Researcher: The binder covers a patch of helices and loops on a bacterial peptide ABC transporter substrate-binding protein. The target is: MAVSIPESDWKKFRRLREVALERFCDRTLQEIAKLAADASSGLHQRYLKIYTLMQRRDREMGRAFDDPRRSWALQQLSVMYALGLLEVGELDAFTDKTREVVKFLSTR

The starting nanobody, numbered sequentially like the target, is: QVQLVESGGGLVQPGGRLRLSCAASGFTFSNYAMQWYRQSPGTERELVAAIASDGDLTDYGDSVKGRFTISRDNAKTTVYLEMNSLKPEDTATYYCSAFNVDAQYWGRGTQVTVSS

Predicted complex (target, then binder):
Amino acid sequence: MAVSIPESDWKKFRRLREVALERFCDRTLQEIAKLAADASSGLHQRYLKIYTLMQRRDREMGRAFDDPRRSWALQQLSVMYALGLLEVGELDAFTDKTREVVKFLSTR
Amino acid sequence: QVQLVESGGGLVQPGGRLRLSCAASGFTFSNYAMQWYRQSPGTERELVAAIASDGDLTDYGDSVKGRFTISRDNAKTTVYLEMNSLKPEDTATYYCSAFNVDAQYWGRGTQVTVSS
């Protein structure tokens, strides 16, 4: 038993990661569209808000998704969970150990 | 500014023991899980041990379980790694890391060499 994700959960993690990445991108693109359409802000302000949003979202993307490896997949899964990218029941497919570690790593 | 400063590394014979410390500053230590990673030349960095922000849960890599103990003192903002029954395979640079879902920070590392 290790801090690395169990082999039996590694394939599940990789599949869920792909889904979570699409959700993250969809959410971000919707945020961009909303900022671009906000007539209460001037054009330069909309540009700056979108620029700032993208910088923030890129940092989150890196933490949740970059360079997936077994030795830190549980950390990445915890970030995906904290960002609200996992639907009800998606953690249930993982072993009890994985769910416990995700809970422990998600505590702030 | 965030700082993680490891100490306690050195040269030790097989079967020996060492205690690593990592002094933390510049962030709210009690909000972070603390971790020890290690890396040998030519290998990938591996997670050795982790301890929850409140100290209630620990976990270890399979190769060190039963020999290493992670602990933390939130009042001193310090995390420790007690290493017993050291083997040549434990030779590596050991890195302290602070993790929560918002951020991860790294120390510069301390060298541990196990050789006869």

Modeller: All structures and outcomes here are predictions, which real binding may not follow.

Researcher: True or false: with histidine in place of the binder's Leu57 and proline in place of Asp102, predicted binding weakens.

Modeller: True; no reliable pose emerges. Leu57 rests on target Phe104, while Asp102 forms a salt bridge with target Arg108 and a backbone hydrogen bond to Arg63. Proline may distort that backbone, but either edit could be responsible.

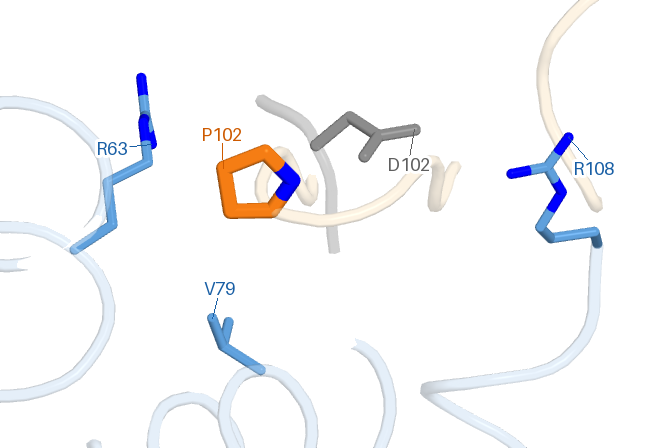
Proline in place of Asp102 near target Arg63 and Arg108, with the old side chain gray, the new orange and target residues blue. Each close-up shows one of several predicted models, with close polar atoms joined by dashes; the text follows the consensus of the predictions, so the two can differ.

Researcher: Any predicted benefit from aspartate in place of Asn31, glutamate in place of Ile51 and proline in place of Asp59?

Modeller: None; they are a liability, leaving the pose uncertain. Asn31 and Ile51 only graze the target, and Asp59 lies against target Val3. Charge at the usually inward-facing position 51, or proline in a strand, could unsettle the nanobody.

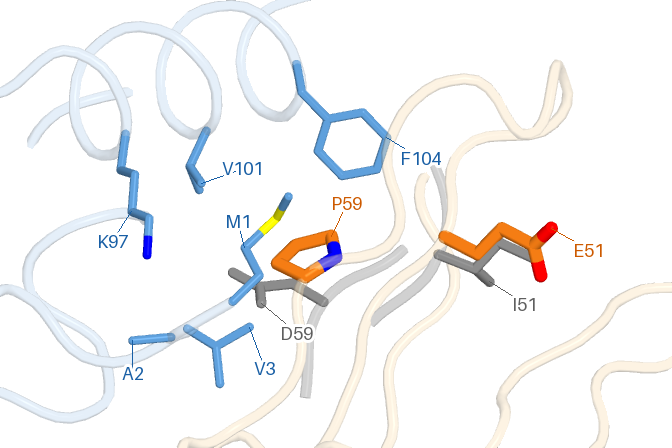
Proline in place of Asp59 and glutamate in place of Ile51, with target Val3 and Phe104.

Researcher: How would you classify methionine in place of Asn100?

Modeller: Affinity-reducing, in the prediction, with no dependable pose. Asn100 bonds to target Arg63 through its backbone, so its side chain may matter indirectly, by shaping CDR3.

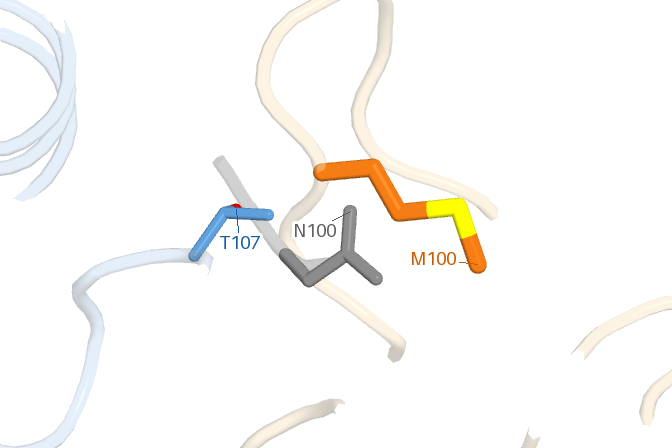
Methionine in place of Asn100, with target Thr107.

Researcher: Should methionine in place of the binder's Val101 go forward?

Modeller: No; it seems to undermine predicted binding, and placement becomes doubtful. Valine nestles among target Ser78, Val79, Ala82 and Arg108, where a longer side chain probably fits poorly.

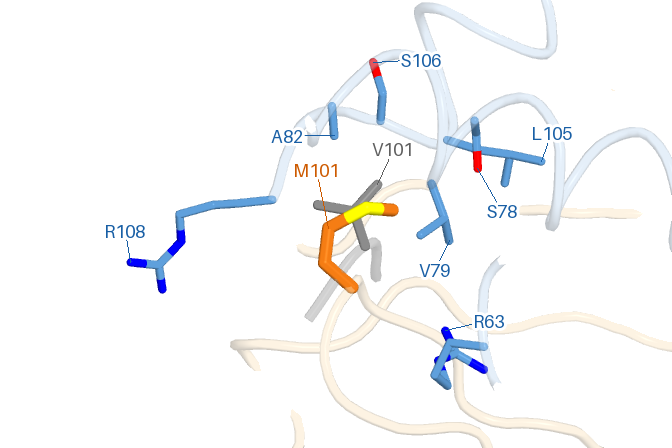
Methionine in place of Val101, among target Ser78, Val79 and Ala82.

Researcher: Imagine valine in place of Leu57 and leucine in place of Val101. How would affinity compare?

Modeller: Lower, as modelled, with no convincing pose. Leucine may crowd the same recess, though shortening position 57 could also cost contact with target Phe104.

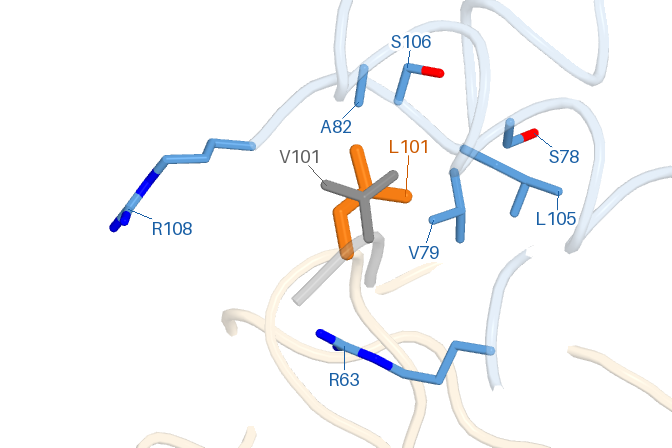
Leucine in place of Val101, among target Ser78, Val79 and Ala82.

Researcher: True or false: lysine in place of Ala33 and aspartate in place of Ser53 weaken predicted binding.

Modeller: True, and the pose is unresolved. The originals just brush target Leu105 and Thr107, respectively. Lysine may be unwelcome beside leucine, but the edits aren't separated.

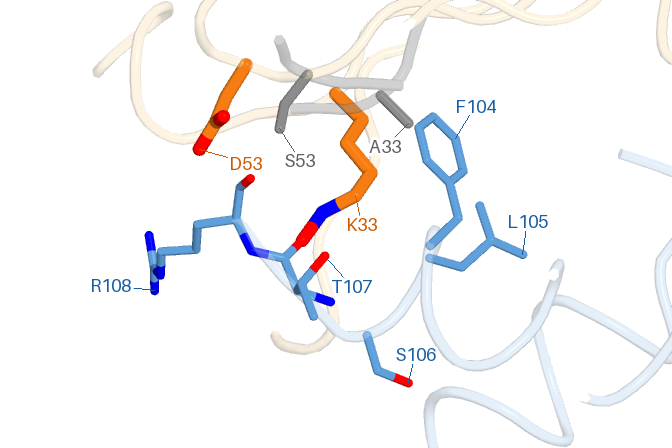
Lysine in place of Ala33 and aspartate in place of Ser53, near target Leu105 and Thr107.

Researcher: Any computed benefit from alanine in place of Asn31 and lysine in place of Leu57?

Modeller: No benefit, no harm. Position 31 still skims target Arg108, and lysine leans on target Phe104, presumably through its hydrocarbon stem. Asn100 loses its bond to target Arg63. The starting design remains the current lead.

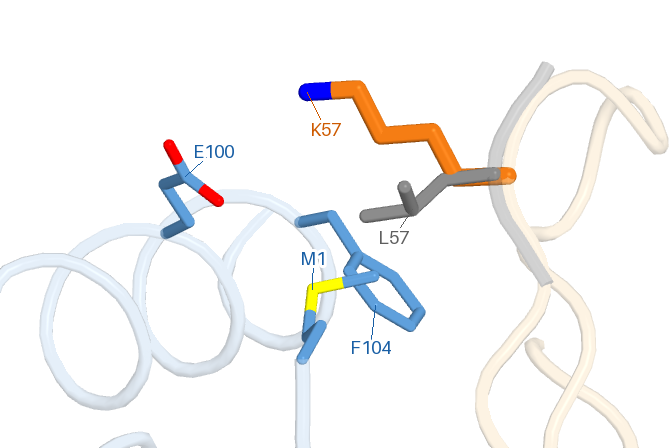
Lysine in place of Leu57, near target Phe104.

Researcher: Classify the variant with valine in place of Ile51, threonine in place of Ala52 and glycine in place of Asn100.

Modeller: Predicted to be affinity-reducing, without a trustworthy pose. Threonine adds bulk where Ala52 meets target Phe104, and glycine may loosen CDR3; the cause is unclear.

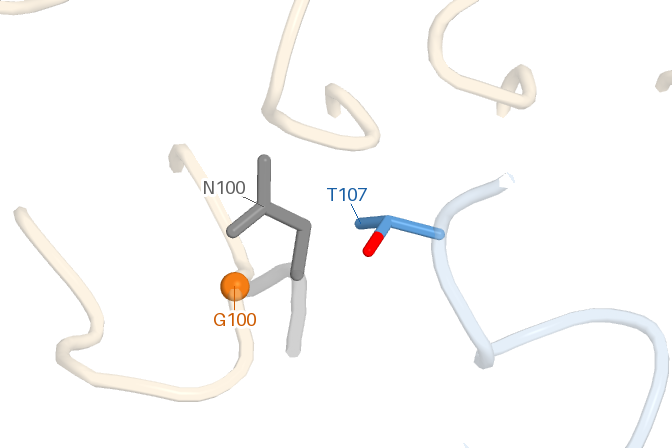
Glycine in place of Asn100, with target Thr107.

Researcher: Should we adopt tyrosine in place of Asp59 and leucine in place of Phe99?

Modeller: No; modelled binding suffers and no pose is secure. Phe99 spans target Gln75, Val79 and Leu105, which leucine may cover less well. Tyrosine could also crowd target Val3.

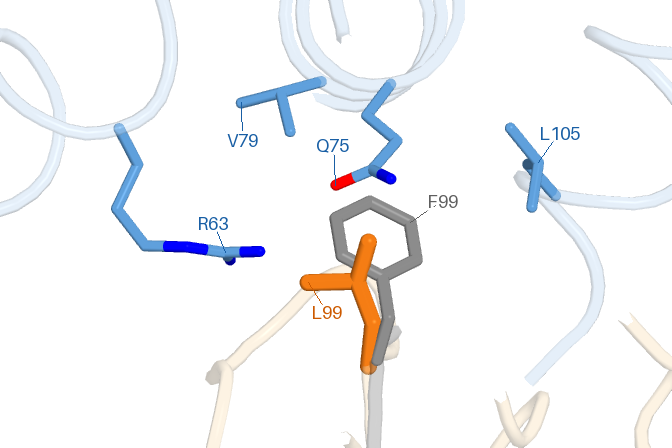
Leucine in place of Phe99, laid onto the earlier pose, near target Gln75, Val79 and Leu105.

Researcher: Suppose we put leucine in place of Gln35 and serine in place of Ala52. How would affinity compare?

Modeller: Higher, by prediction, making this the current lead. The contacts don't explain it: position 35 still grazes target Gln75 and Leu105, position 52 still meets target Phe104, and the binder's Glu44 loses its packing on target Arg69.

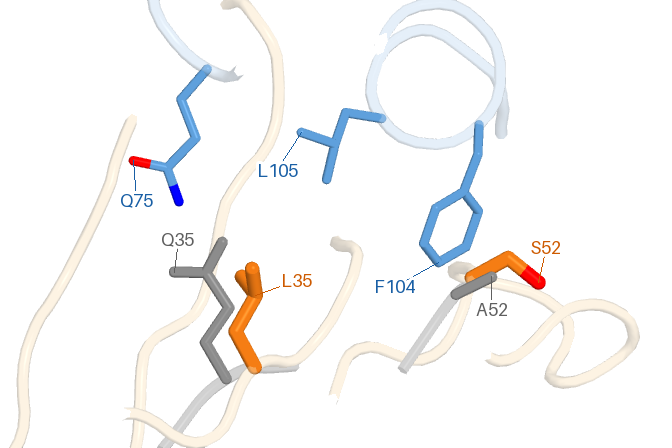
Leucine in place of Gln35 and serine in place of Ala52, near target Gln75, Phe104 and Leu105.

Researcher: True or false: tryptophan in place of the binder's Gln104 weakens predicted binding.

Modeller: False; it improves, and we keep the edit. Glutamine hardly reaches the target, whereas tryptophan lies against target Trp72 and Gln75. The binder's Arg45 and Trp106 also settle on Trp72. That aromatic cluster plausibly outweighs the lost contacts of binder Ala50 and Asn100.

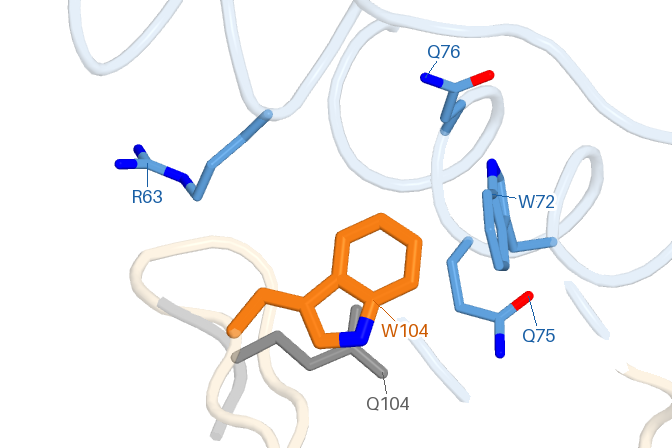
Tryptophan in place of Gln104, with target Trp72 and Gln75.

Researcher: Any expected benefit from leucine in place of Ala33 and aspartate in place of Thr58?

Modeller: Yes, a large predicted benefit, and both join the current lead. Leu33 gains hydrophobic contact with target Met1, which Asp58 only brushes. The binder's Tyr37, Asp59 and Trp104 gain contact with target Trp72, Ala2 and Arg63, respectively. Leucine looks the likelier contributor, but isn't tested alone.

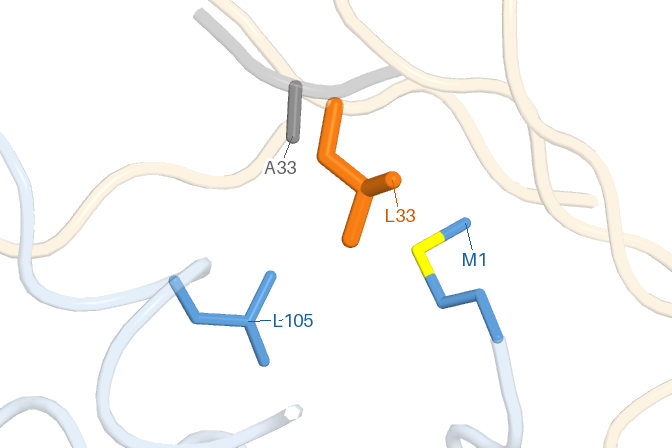
Leucine in place of Ala33, with target Met1 and Leu105.

Researcher: How do you classify alanine in place of both Leu33 and Ser52?

Modeller: Strongly affinity-reducing, as computed. Position 33 lets go of target Met1, and the binder's Trp104 slips from target Arg63 and Gln76. Position 52 still touches target Phe104, which points toward the missing leucine.

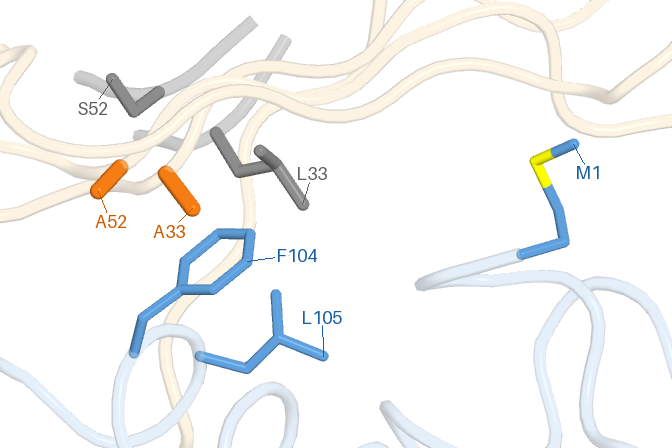
Alanine in place of Leu33 and Ser52, with target Met1, Phe104 and Leu105.

Researcher: Should tryptophan in place of Leu57 and histidine in place of Trp104 go forward?

Modeller: No; predicted binding falls sharply. Trp57 adds contact with target Val3, but Leu33 loses target Met1. Histidine scarcely reaches the surface that Trp104 covers across target Arg63, Trp72, Gln75 and Gln76, probably because its ring is smaller.

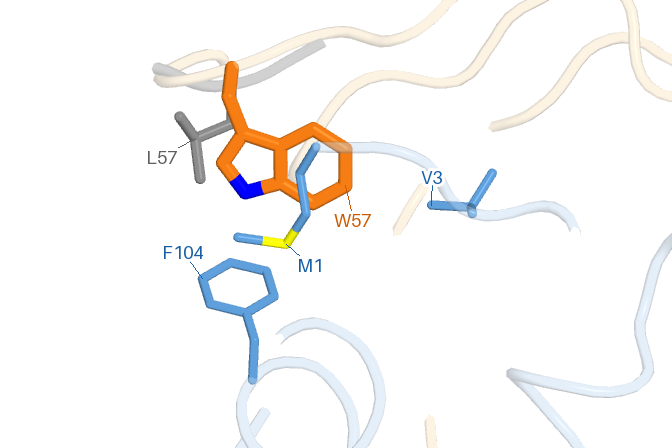
Tryptophan in place of Leu57, with target Met1, Val3 and Phe104.

Researcher: Picture tyrosine in place of both Asp59 and Asp102. How would affinity compare?

Modeller: Much lower in the model, and the pose shifts. Asp59 holds target Met1, Ala2 and the backbone of Val3; tyrosine instead meets target Val101 and Phe104. Tyr102 loses the salt bridge to target Arg108, and Leu33 leaves target Met1.

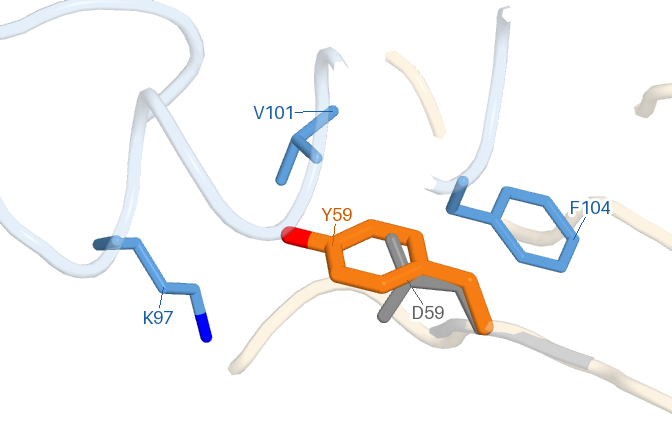
Tyrosine in place of Asp59 near target Val101 and Phe104, with the old binder laid onto the new pose.

Researcher: True or false: phenylalanine in place of Leu35 and arginine in place of Trp104 weaken predicted binding.

Modeller: True, greatly. Phe35 reaches target Leu105, and Arg104 touches target Trp72 and hydrogen-bonds to Gln75, but no longer packs against Arg63 or Gln76. Leu33 and Asp59 also lose holds on the target's N-terminus, so the new contacts apparently don't compensate.

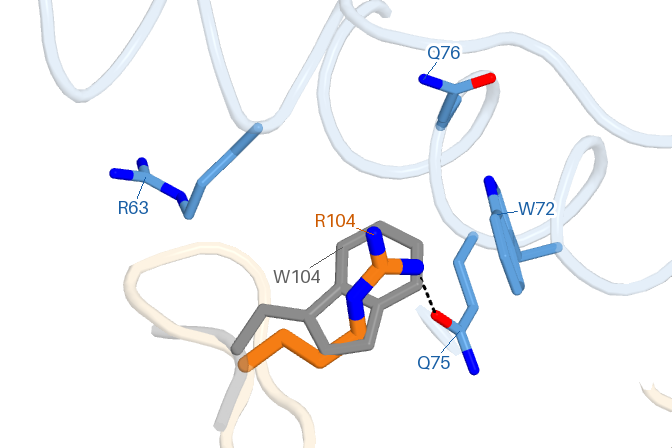
Arginine in place of Trp104, with target Arg63, Trp72, Gln75 and Gln76.

Researcher: Any predicted benefit from aspartate in place of Ser53, arginine in place of Asp102 and glycine in place of Ala103?

Modeller: Yes, and this becomes the current lead. Target Arg108 trades its salt bridge with Asp102 for bridges with the binder's Asp53 and Asp54, while Arg102 hydrogen-bonds to its backbone. The backbone bond from position 102 to target Arg63 survives, and Gly103 remains peripheral. The rearranged charges may explain the gain, and show that the earlier setback doesn't rule out Asp53.

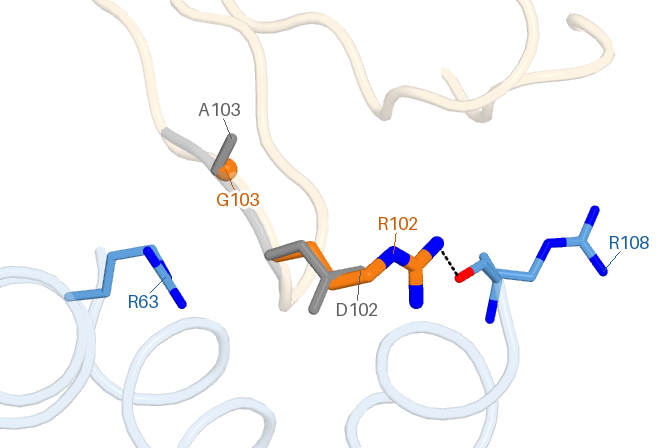
Arginine in place of Asp102 and glycine in place of Ala103, with target Arg63 and Arg108.

Researcher: Classify alanine in place of Leu35 with threonine in place of Ser52.

Modeller: Affinity-reducing, by prediction. Alanine gives up light contact with target Val3 and Gln75. Threonine adds target Met1, but the binder's Ala50 leaves target Val3 and Leu57 leaves target Phe104, perhaps nudged by the extra bulk.

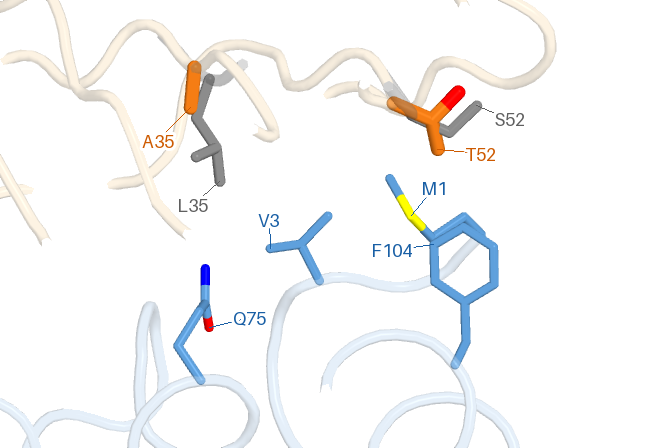
Threonine in place of Ser52 and alanine in place of Leu35, with target Met1, Val3, Gln75 and Phe104.

Researcher: Should we take glycine in place of Ser52 and tyrosine in place of Asp59?

Modeller: No; computed binding drops steeply. Glycine loses target Phe104. Tyrosine touches target Val3 and Val101 but forfeits aspartate's backbone hydrogen bond to Val3. Farther off, the binder's Glu44 and Tyr37 release target Arg69 and Trp72, respectively.

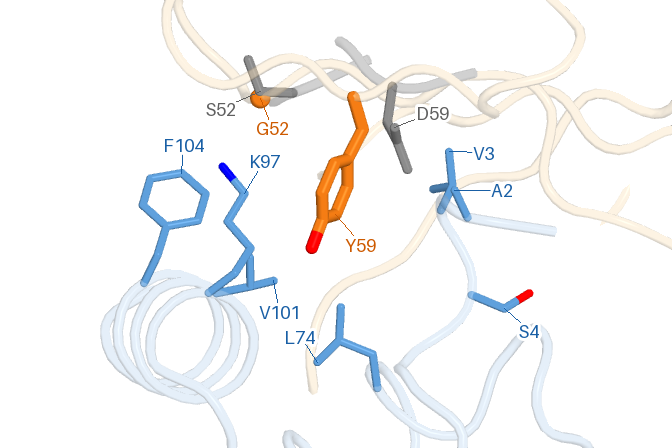
Tyrosine in place of Asp59 and glycine in place of Ser52, with target Val3, Val101 and Phe104.

Researcher: Which design comes out best, and what does this target want?

Modeller: The lead from round 17, with far better predicted binding than the start and a confidently modelled interface: QVQLVESGGGLVQPGGRLRLSCAASGFTFSNYLMLWYRQSPGTERELVAAISDDGDLDDYGDSVKGRFTISRDNAKTTVYLEMNSLKPEDTATYYCSAFNVRGWYWGRGTQVTVSS

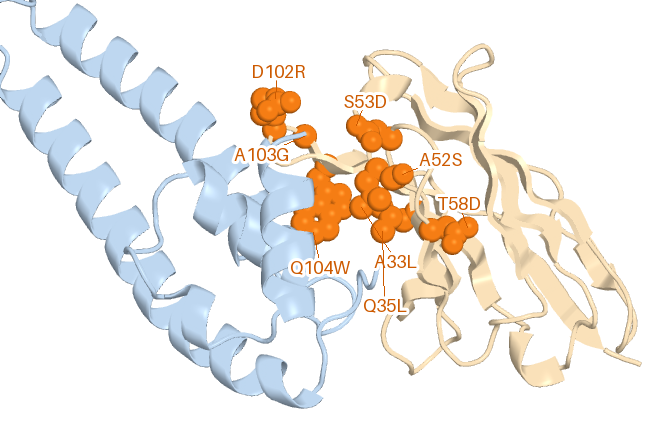
The final complex, target pale blue and binder pale orange, with side chains that differ from the start as orange spheres.

The predictions favor a broad aromatic at binder position 104, joining Tyr37, Arg45 and Trp106 around target Trp72. They favor leucine at 33 against target Met1, Phe99 across target Val79 and Leu105, and compact valine at 101. Target Phe104 seems suited by serine at 52 and a leucine or similar hydrocarbon surface at 57.

The favored polar contacts are Asp59 to the backbone of target Val3, Glu44 to target Arg69, the CDR3 backbone to target Arg63, and Asp53, Asp54 and Arg102 around target Arg108.

They disfavor methionine at binder positions 100 and 101. With less certainty, since these edits come in combinations, they argue against tyrosine at 59, proline at 59 or 102, and giving up Leu33, Leu35 or Trp104.